Q: The target is a bacterial ABM domain-containing protein: MILEVAILDVKPSLTAEFEIAFKTASEIISSMPGYISLELQRCIEDTNRYILLVQWQSLEDHTIGFRQSPKYEEWRALLHHFYDPFPTVQHYQLVM

The starting binder is a nanobody: EVQLVESGGGLVQAGGSLRLSCVASGIISSKYGMAWYRQPPGNERDWVATIAGDAPGYADSVKGRFTVSRDNAKNTLYLQMNSLEPEDTATYYCWDYGRKIWGQGTLVTVSS

Folding the sequences together gives this model.
Amino acid sequence: MILEVAILDVKPSLTAEFEIAFKTASEIISSMPGYISLELQRCIEDTNRYILLVQWQSLEDHTIGFRQSPKYEEWRALLHHFYDPFPTVQHYQLVM
Amino acid sequence: EVQLVESGGGLVQAGGSLRLSCVASGIISSKYGMAWYRQPPGNERDWVATIAGDAPGYADSVKGRFTVSRDNAKNTLYLQMNSLEPEDTATYYCWDYGRKIWGQGTLVTVSS
């Protein structure tokens, strides 16, 4: 299992709209081969900041399967206008 | 009750243009986004374009040829389709992400 992690900085006036749009977008990513689970958590200290945590069966299920699919383009169309700056994405494997 | 009604489909020659409209019967298109999908004969519905807020997004197969826009005063979503190809032949559907409703569809046929 591989953990996808992204810190999402949402434009300050748009957090309520972002959360509703994200609910719709999560249906897209949850349909992908190799998807396991997703969490979206909101930062307590900075209420415009979120962490996205997605579990994948493999790195390639995310980086190739999802990221190179038409489903990813639709995902971007729903969500990317909320971000400033655009997030970087990193992948983690379990150590302990 | 909100309904979505598409119009503007028809028969067009390859290389031609069409403009599709989708009118919402109630107040407000969803501010969380609206989309165009298409269903080619005998195939599943495919995503074409989304507009969320002021940001349009497009499937690779239509980038540079199609433009999605909306007029909130008229509760209308548009799809301008240029440089049409026979592969664009499909029933085109309007989708409201917020209300999760489909329109009835409008048929576009592109002849070679």

Where do they meet?

A: On a helical face of the target. Its Ile20, Thr24, Ala77, Leu78, His81 and Phe82 offer packing surface, alongside Pro70, Arg76 and the acidic Glu17, Glu27, Glu73 and Glu74. Numbering runs sequentially along each chain, not by an antibody scheme. All structures and binding outcomes here are computed, not measured.

The nanobody uses its three CDR loops and its framework, where Trp47 lies against the target's Glu73, Glu74 and Ala77, and Tyr37 hydrogen-bonds to Glu74. Each variant changes the nanobody and is compared with the reference, the best design so far.

Q: What does Y97R do in CDR3?

A: It makes the nanobody far less likely to bind, by the model. Tyr97 packs against the target's Thr24, Glu74 and Leu78 and hydrogen-bonds to Glu74; with arginine, no reliable pose emerges. A positive charge might seem to suit Glu74, but a flexible chain probably cannot replace the ring's packing.

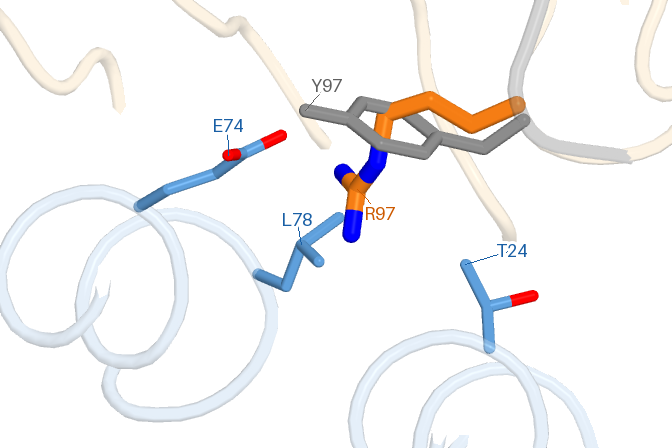
Y97R laid onto the reference pose by Thr24, Glu74 and Leu78, with the old side chain gray, the new one orange and target residues blue. Only one of the repeated predictions is pictured each time, with dashes for its possible hydrogen bonds; some don't hold up in repeat predictions, and the text doesn't count them.

Q: How about K31H/G53Q/Y97T?

A: Binding is predicted to be far less likely, and the complex cannot be placed with confidence. Lys31 and Gly53 have no steady target contacts to lose, so suspicion falls on threonine being too short to do the work of Tyr97, though that change is not isolated.

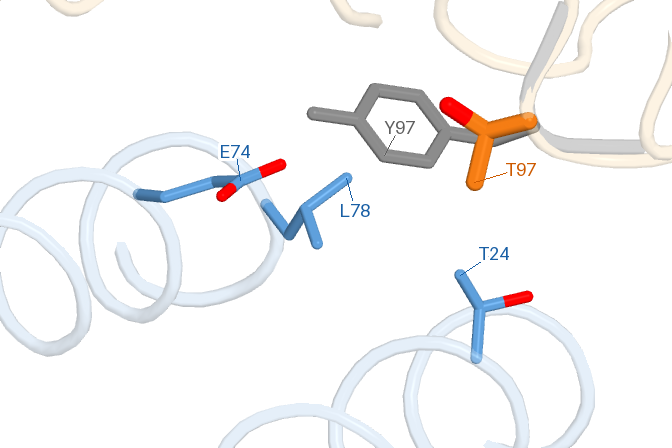
Y97T laid onto the reference pose, near the target's Thr24, Glu74 and Leu78.

Q: And Y32P/A52V?

A: This pair is also far less likely to bind, by the model. In the reference, Tyr32 of CDR1 rests on the target's Ile20, while Ala52 of CDR2 only grazes Ala77, Leu78 and His81. The variant has no dependable pose. Proline removes a ring and constrains the backbone, but either change could be responsible.

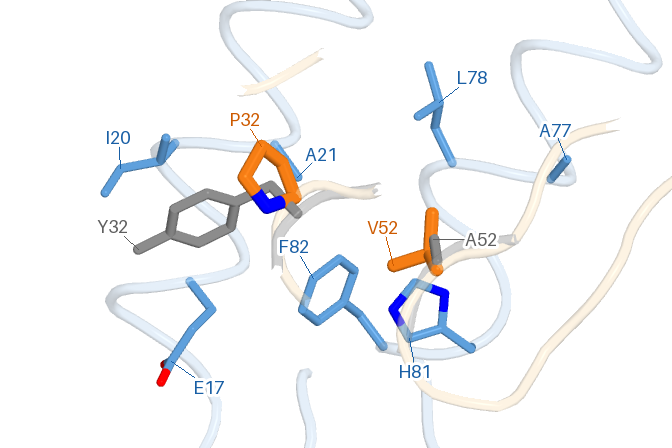
Y32P/A52V laid onto the reference pose, with target residues including Ile20, Leu78 and His81.

Q: What happens with I28T/G33P in CDR1?

A: The model finds it more likely to bind, and it becomes the reference. Position 28 makes no steady contact before or after. Gly33 has none either, but Pro33 packs on the target's Leu78. Its nonpolar ring suits leucine and may stiffen the loop, a plausible explanation, although the two changes come together.

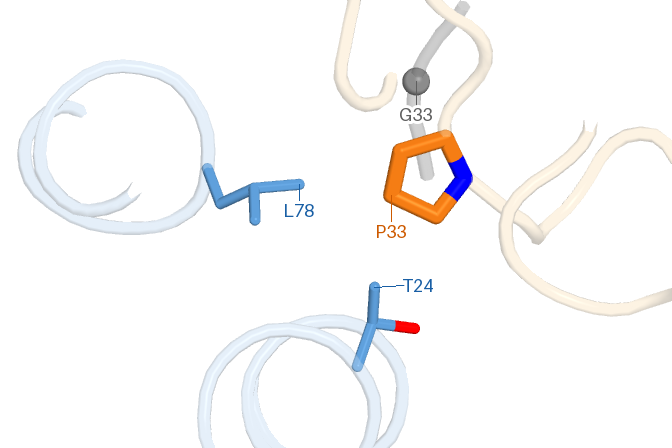
G33P beside the target's Thr24 and Leu78.

Q: What about Y32F/G57A/Y97T?

A: It is far less likely to bind, by the model, and lacks a trustworthy pose. Phenylalanine keeps the ring that meets the target's Ile20, and Gly57 only brushes Ala77. Losing Tyr97 looks the most disruptive, as in the earlier variants, but the others cannot be cleared.

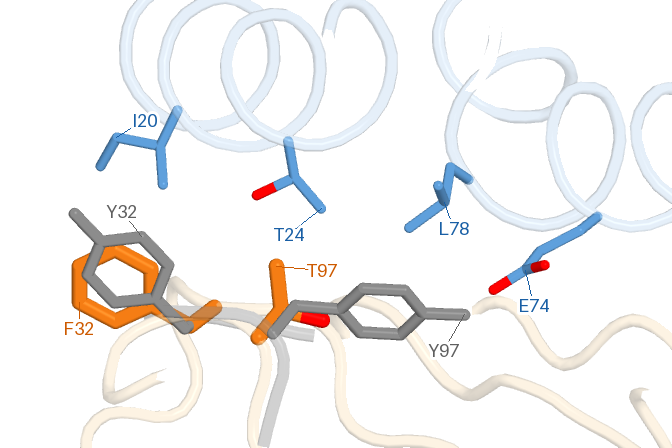
Y97T and Y32F laid onto the reference pose, by the target's Ile20, Thr24, Glu74 and Leu78.

Q: How does T50D fare in CDR2?

A: Predicted binding becomes far less likely. Thr50 packs on the target's Ala77 and Leu78, and with aspartate the model settles on no pose. The change would put a negative charge against nonpolar side chains and near Glu74, both probably costly.

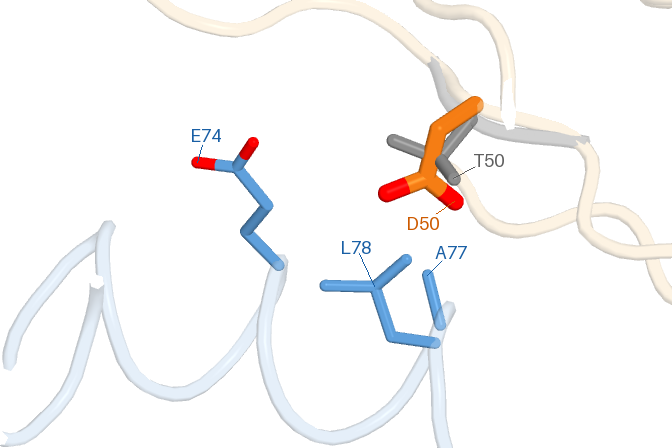
T50D laid onto the reference pose, facing the target's Glu74, Ala77 and Leu78.

Q: And K100N in CDR3?

A: By the model, this variant is far less likely to bind. Lys100 forms a salt bridge with the target's Glu27. Asparagine is shorter and neutral, and the pose turns uncertain, suggesting that this charge pair helps hold the nanobody in place.

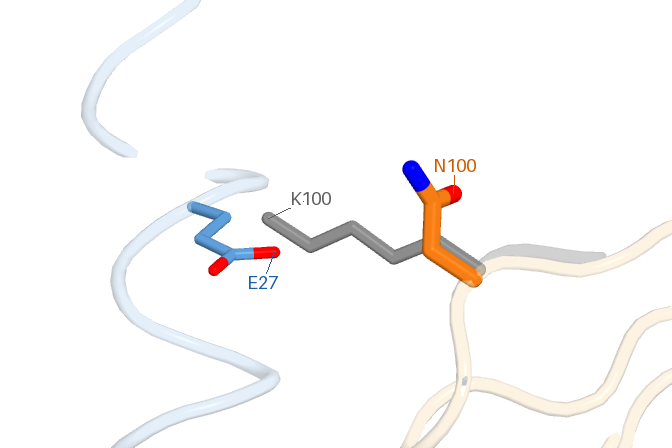
K100N laid onto the reference pose, opposite the target's Glu27.

Q: What does A52V do alone?

A: It is more likely to bind, by the model, and is carried forward. In the reference, Ala52 makes a backbone hydrogen bond to the target's His81. Val52 instead packs on Leu78, His81 and Phe82, its two extra methyl groups apparently filling out a largely nonpolar patch. That points to Pro32 as the trouble in Y32P/A52V, though that variant also lacks Thr28 and Pro33.

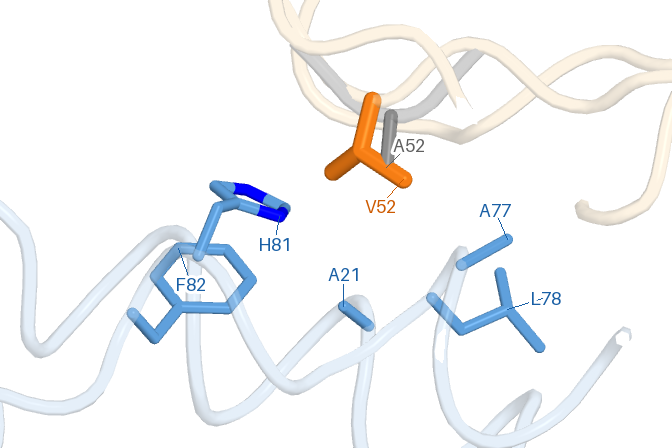
A52V among the target's Ala21, Ala77, Leu78, His81 and Phe82.

Q: What comes of T28I/Y32N/P33A?

A: A nanobody far less likely to bind, by the model, with no convincing pose. Thr28 has no steady contact, but Tyr32 and Pro33 cover the target's Ile20 and Leu78. Asparagine and alanine offer less nonpolar surface, which may loosen CDR1 from both.

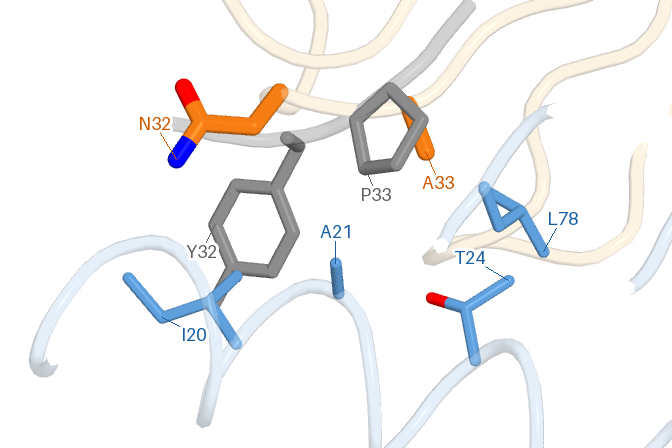
P33A and Y32N near the target's Ile20, Ala21, Thr24 and Leu78.

Q: How about P33N/V52I/A55E?

A: The prediction is that it is far less likely to bind. All three original residues pack on the target's Leu78, His81 or Phe82, and the variant cannot be placed reliably. Polar asparagine, bulkier isoleucine or another acid facing an acidic site could each be at fault.

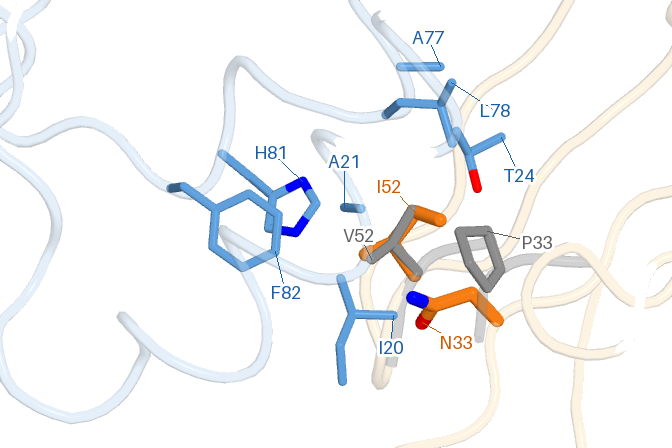
V52I and P33N, with target residues including Leu78, His81 and Phe82.

Q: And P33W/V52N/Y97H?

A: Again binding is far less likely, by the model, and the pose is unresolved. These changes replace three of the nanobody's contacts with the target's Leu78. Tryptophan may crowd the site, while asparagine and histidine are more polar than what they replace; their effects cannot be separated.

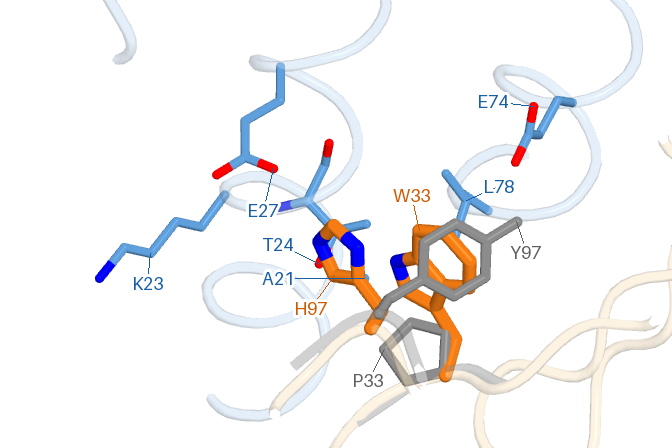
Y97H and P33W laid onto the reference pose, with target residues including Thr24, Glu74 and Leu78.

Q: What does K31R/A55R/A59P give?

A: A variant the model considers less likely to bind. Arg31 packs on the target's Ile20 as Lys31 does in this reference, and Pro59, like alanine, just skims Glu73. Arg55 keeps the packing on His81, adding a hydrogen bond to it and a salt bridge with Glu17. The contacts do not explain the decline: more of them need not mean a better design.

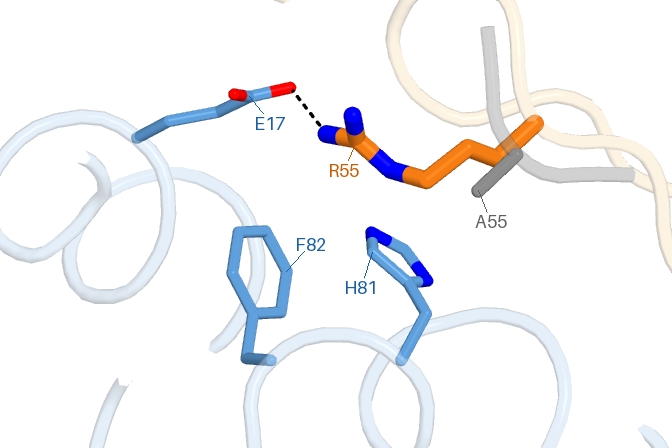
A55R with the target's Glu17, His81 and Phe82.

Q: What about T50I/A55V?

A: It comes out far less likely to bind in the prediction. Ile50 still packs on the target's Ala77 and Leu78, and Val55 on His81, but the nanobody's Tyr97 loses its contact with Leu78. The extra bulk may shift the fit, even though nonpolar residues suit this surface chemically.

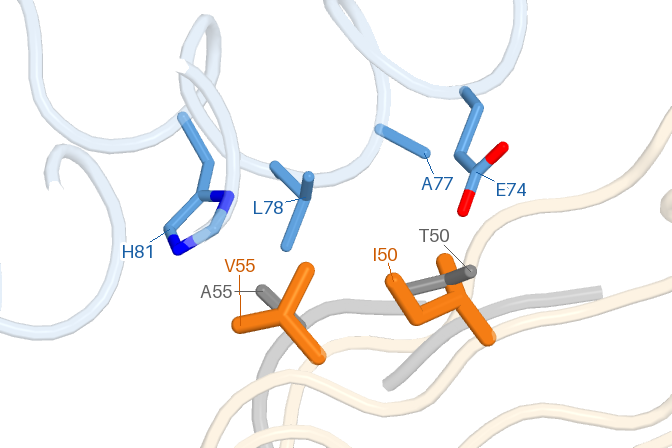
T50I/A55V by the target's Glu74, Ala77, Leu78 and His81.

Q: How does Y32H/P33L/A55L compare?

A: It is about as likely to bind, by the model, so the reference stays. His32 gives up the tyrosine's contact with the target's Ile20, while Leu33 packs on Ile20 and Ala21 in place of proline's contact with Leu78. Leu55 still meets His81. Leucine at 33 may be compensating for its neighbour.

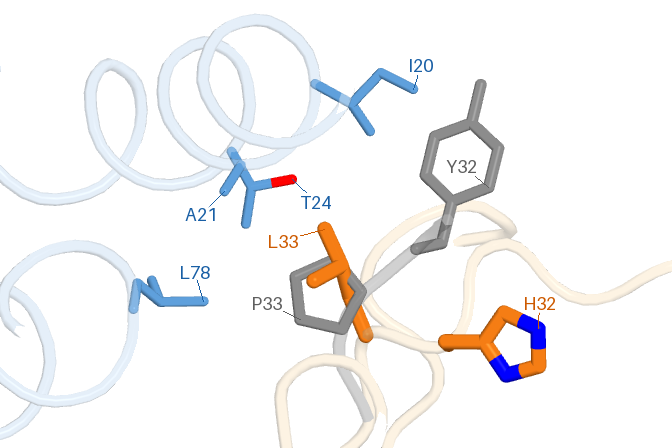
P33L and Y32H near the target's Ile20, Ala21, Thr24 and Leu78.

Q: And P33Y by itself?

A: That leaves the nanobody less likely to bind, by the model. Tyr33 packs on the target's Ile20 and Ala21 and hydrogen-bonds to the backbone of Glu17. But proline's contact with Leu78 goes, and the nanobody's Tyr32 loses Ile20. The large ring seems to displace its neighbour without repaying those losses.

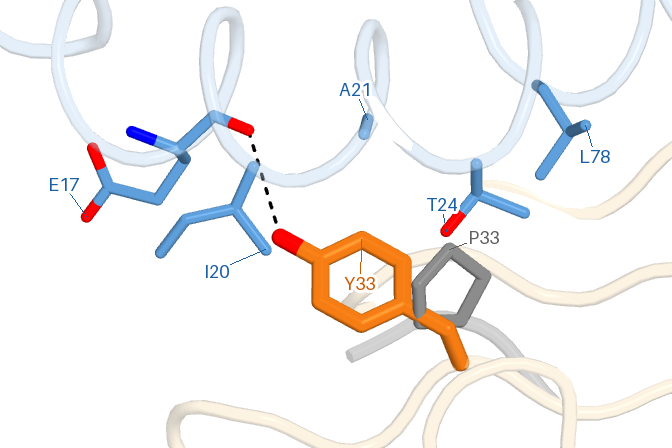
P33Y with the target's Glu17, Ile20, Ala21, Thr24 and Leu78.

Q: What happens with Y32N/P33A, keeping Thr28?

A: The model rates it far less likely to bind and finds no firm pose. So the earlier loss does not need T28I: replacing the two residues that pack on the target's Ile20 and Leu78 is enough, though their shares remain unknown.

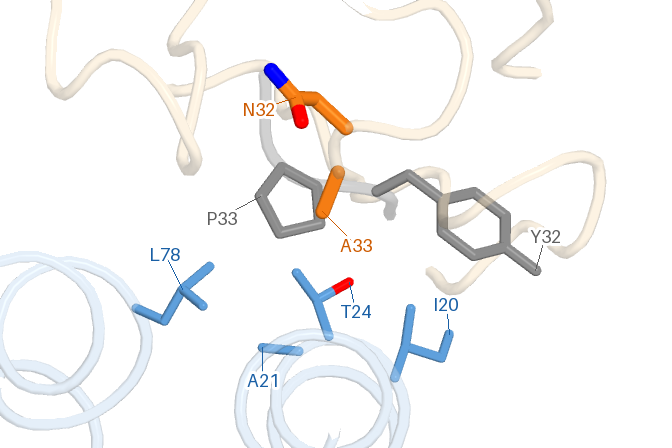
P33A and Y32N, with Ile20, Ala21, Thr24 and Leu78 of the target.

Q: What about A55S/G98V/R99N?

A: This variant is more likely to bind, by the model, and takes over as the reference. Ser55 packs on the target's His81 as alanine does. Val98 lightly touches Ile20, where glycine has no steady contact, and position 99 has none either way. Elsewhere, the nanobody's Lys31 gains packing on Glu17. A subtle repositioning may help, but no single change can take the credit.

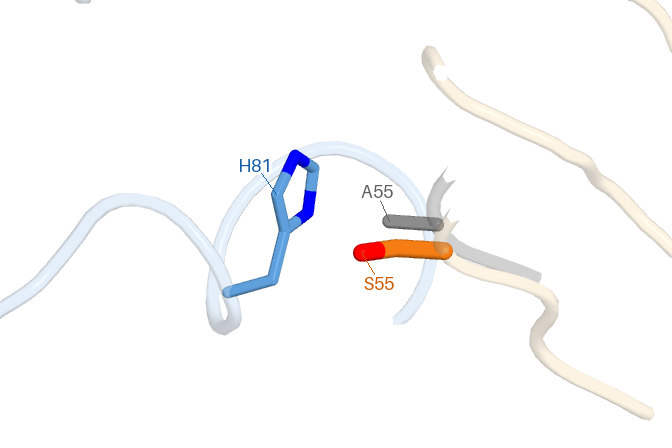
A55S next to the target's His81.

Q: How does K31L/Y32V/T50G fare?

A: Binding is predicted to be less likely. Leu31 keeps the packing on the target's Glu17 but cannot form the salt bridge that Lys31 has in this reference. Val32 loses Ile20, and Gly50 loses Ala77 and Leu78. A new salt bridge from the nanobody's Asp60 to the target's Arg76 apparently does not make up for that.

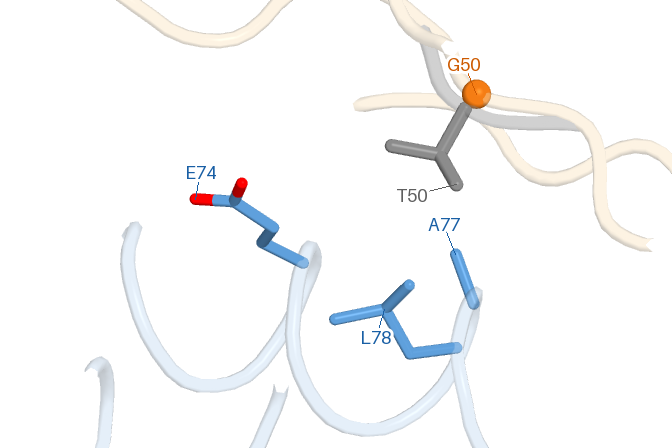
T50G opposite the target's Glu74, Ala77 and Leu78.

Q: And V52F/S55G/G57A?

A: It is far less likely to bind, by the model. Phe52 keeps valine's partners and adds the target's Ala21, Ala57 now packs on Ala77, and Gly55 loses His81. Elsewhere, the nanobody's Lys31 stops packing on Glu17, Trp47 on Ala77 and Thr50 on Leu78. The added bulk may prop the surfaces apart, though the changes are not separated.

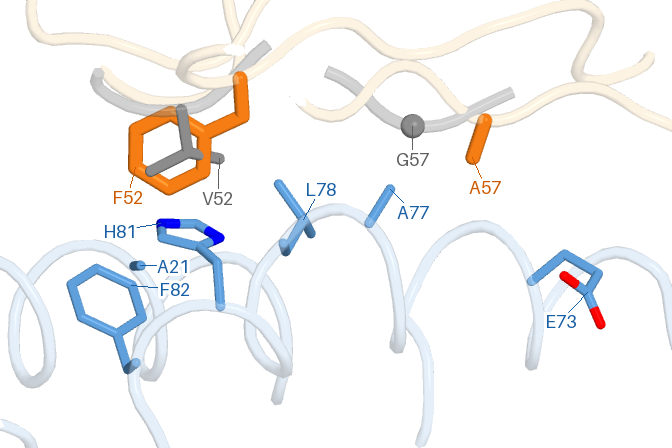
V52F and G57A, with target residues including Ala21, Ala77, Leu78, His81 and Phe82.

Q: Which design is best overall?

A: The one carrying I28T/G33P/A52V/A55S/G98V/R99N. By the model, it is far more likely to bind than the start, with a confidently predicted interface.

Its sequence is: EVQLVESGGGLVQAGGSLRLSCVASGITSSKYPMAWYRQPPGNERDWVATIVGDSPGYADSVKGRFTVSRDNAKNTLYLQMNSLEPEDTATYYCWDYVNKIWGQGTLVTVSS

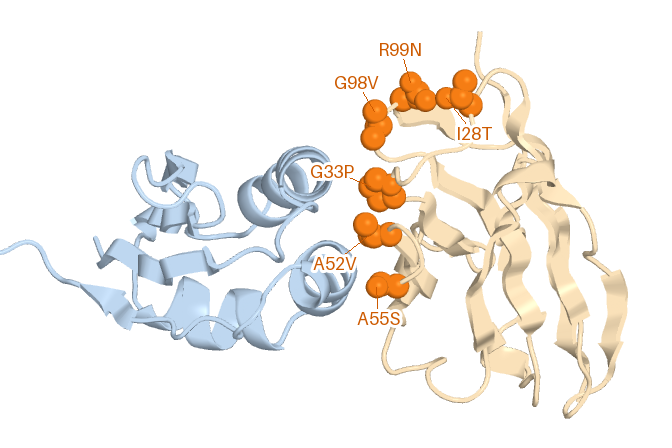
The final complex, with the target pale blue, the nanobody pale orange and side chains that differ from the start as orange spheres.

Q: What does this target want from a binder?

A: The predictions favor closely fitted packing around the target's Leu78, with polar partners for the surrounding glutamates. On the nanobody, that means aromatic Tyr97, which both packs and hydrogen-bonds to Glu74, compact Pro33, small uncharged Thr50, and medium-sized nonpolar Val52 reaching His81 and Phe82. Tyr32 covers the target's Ile20, although Leu33 can take over that contact. Small Ser55 suits His81, and leucine there is tolerated in one combination.

Positive charge is favored at Lys100, opposite the target's Glu27, and probably at Lys31, opposite Glu17. Framework Tyr37 and Trp47 also contribute contacts, but no variant tests them. Nor does any test the like charges that remain, the nanobody's Asp60 near the target's Glu73 and its Lys63 near Arg76.

The predictions disfavor an acid at 50, arginine at 97, a neutral asparagine at 100 and tyrosine at 33, and, less certainly, extra bulk at 50 or 52. Above all, they warn against gaining a contact by dislodging those its neighbours already make.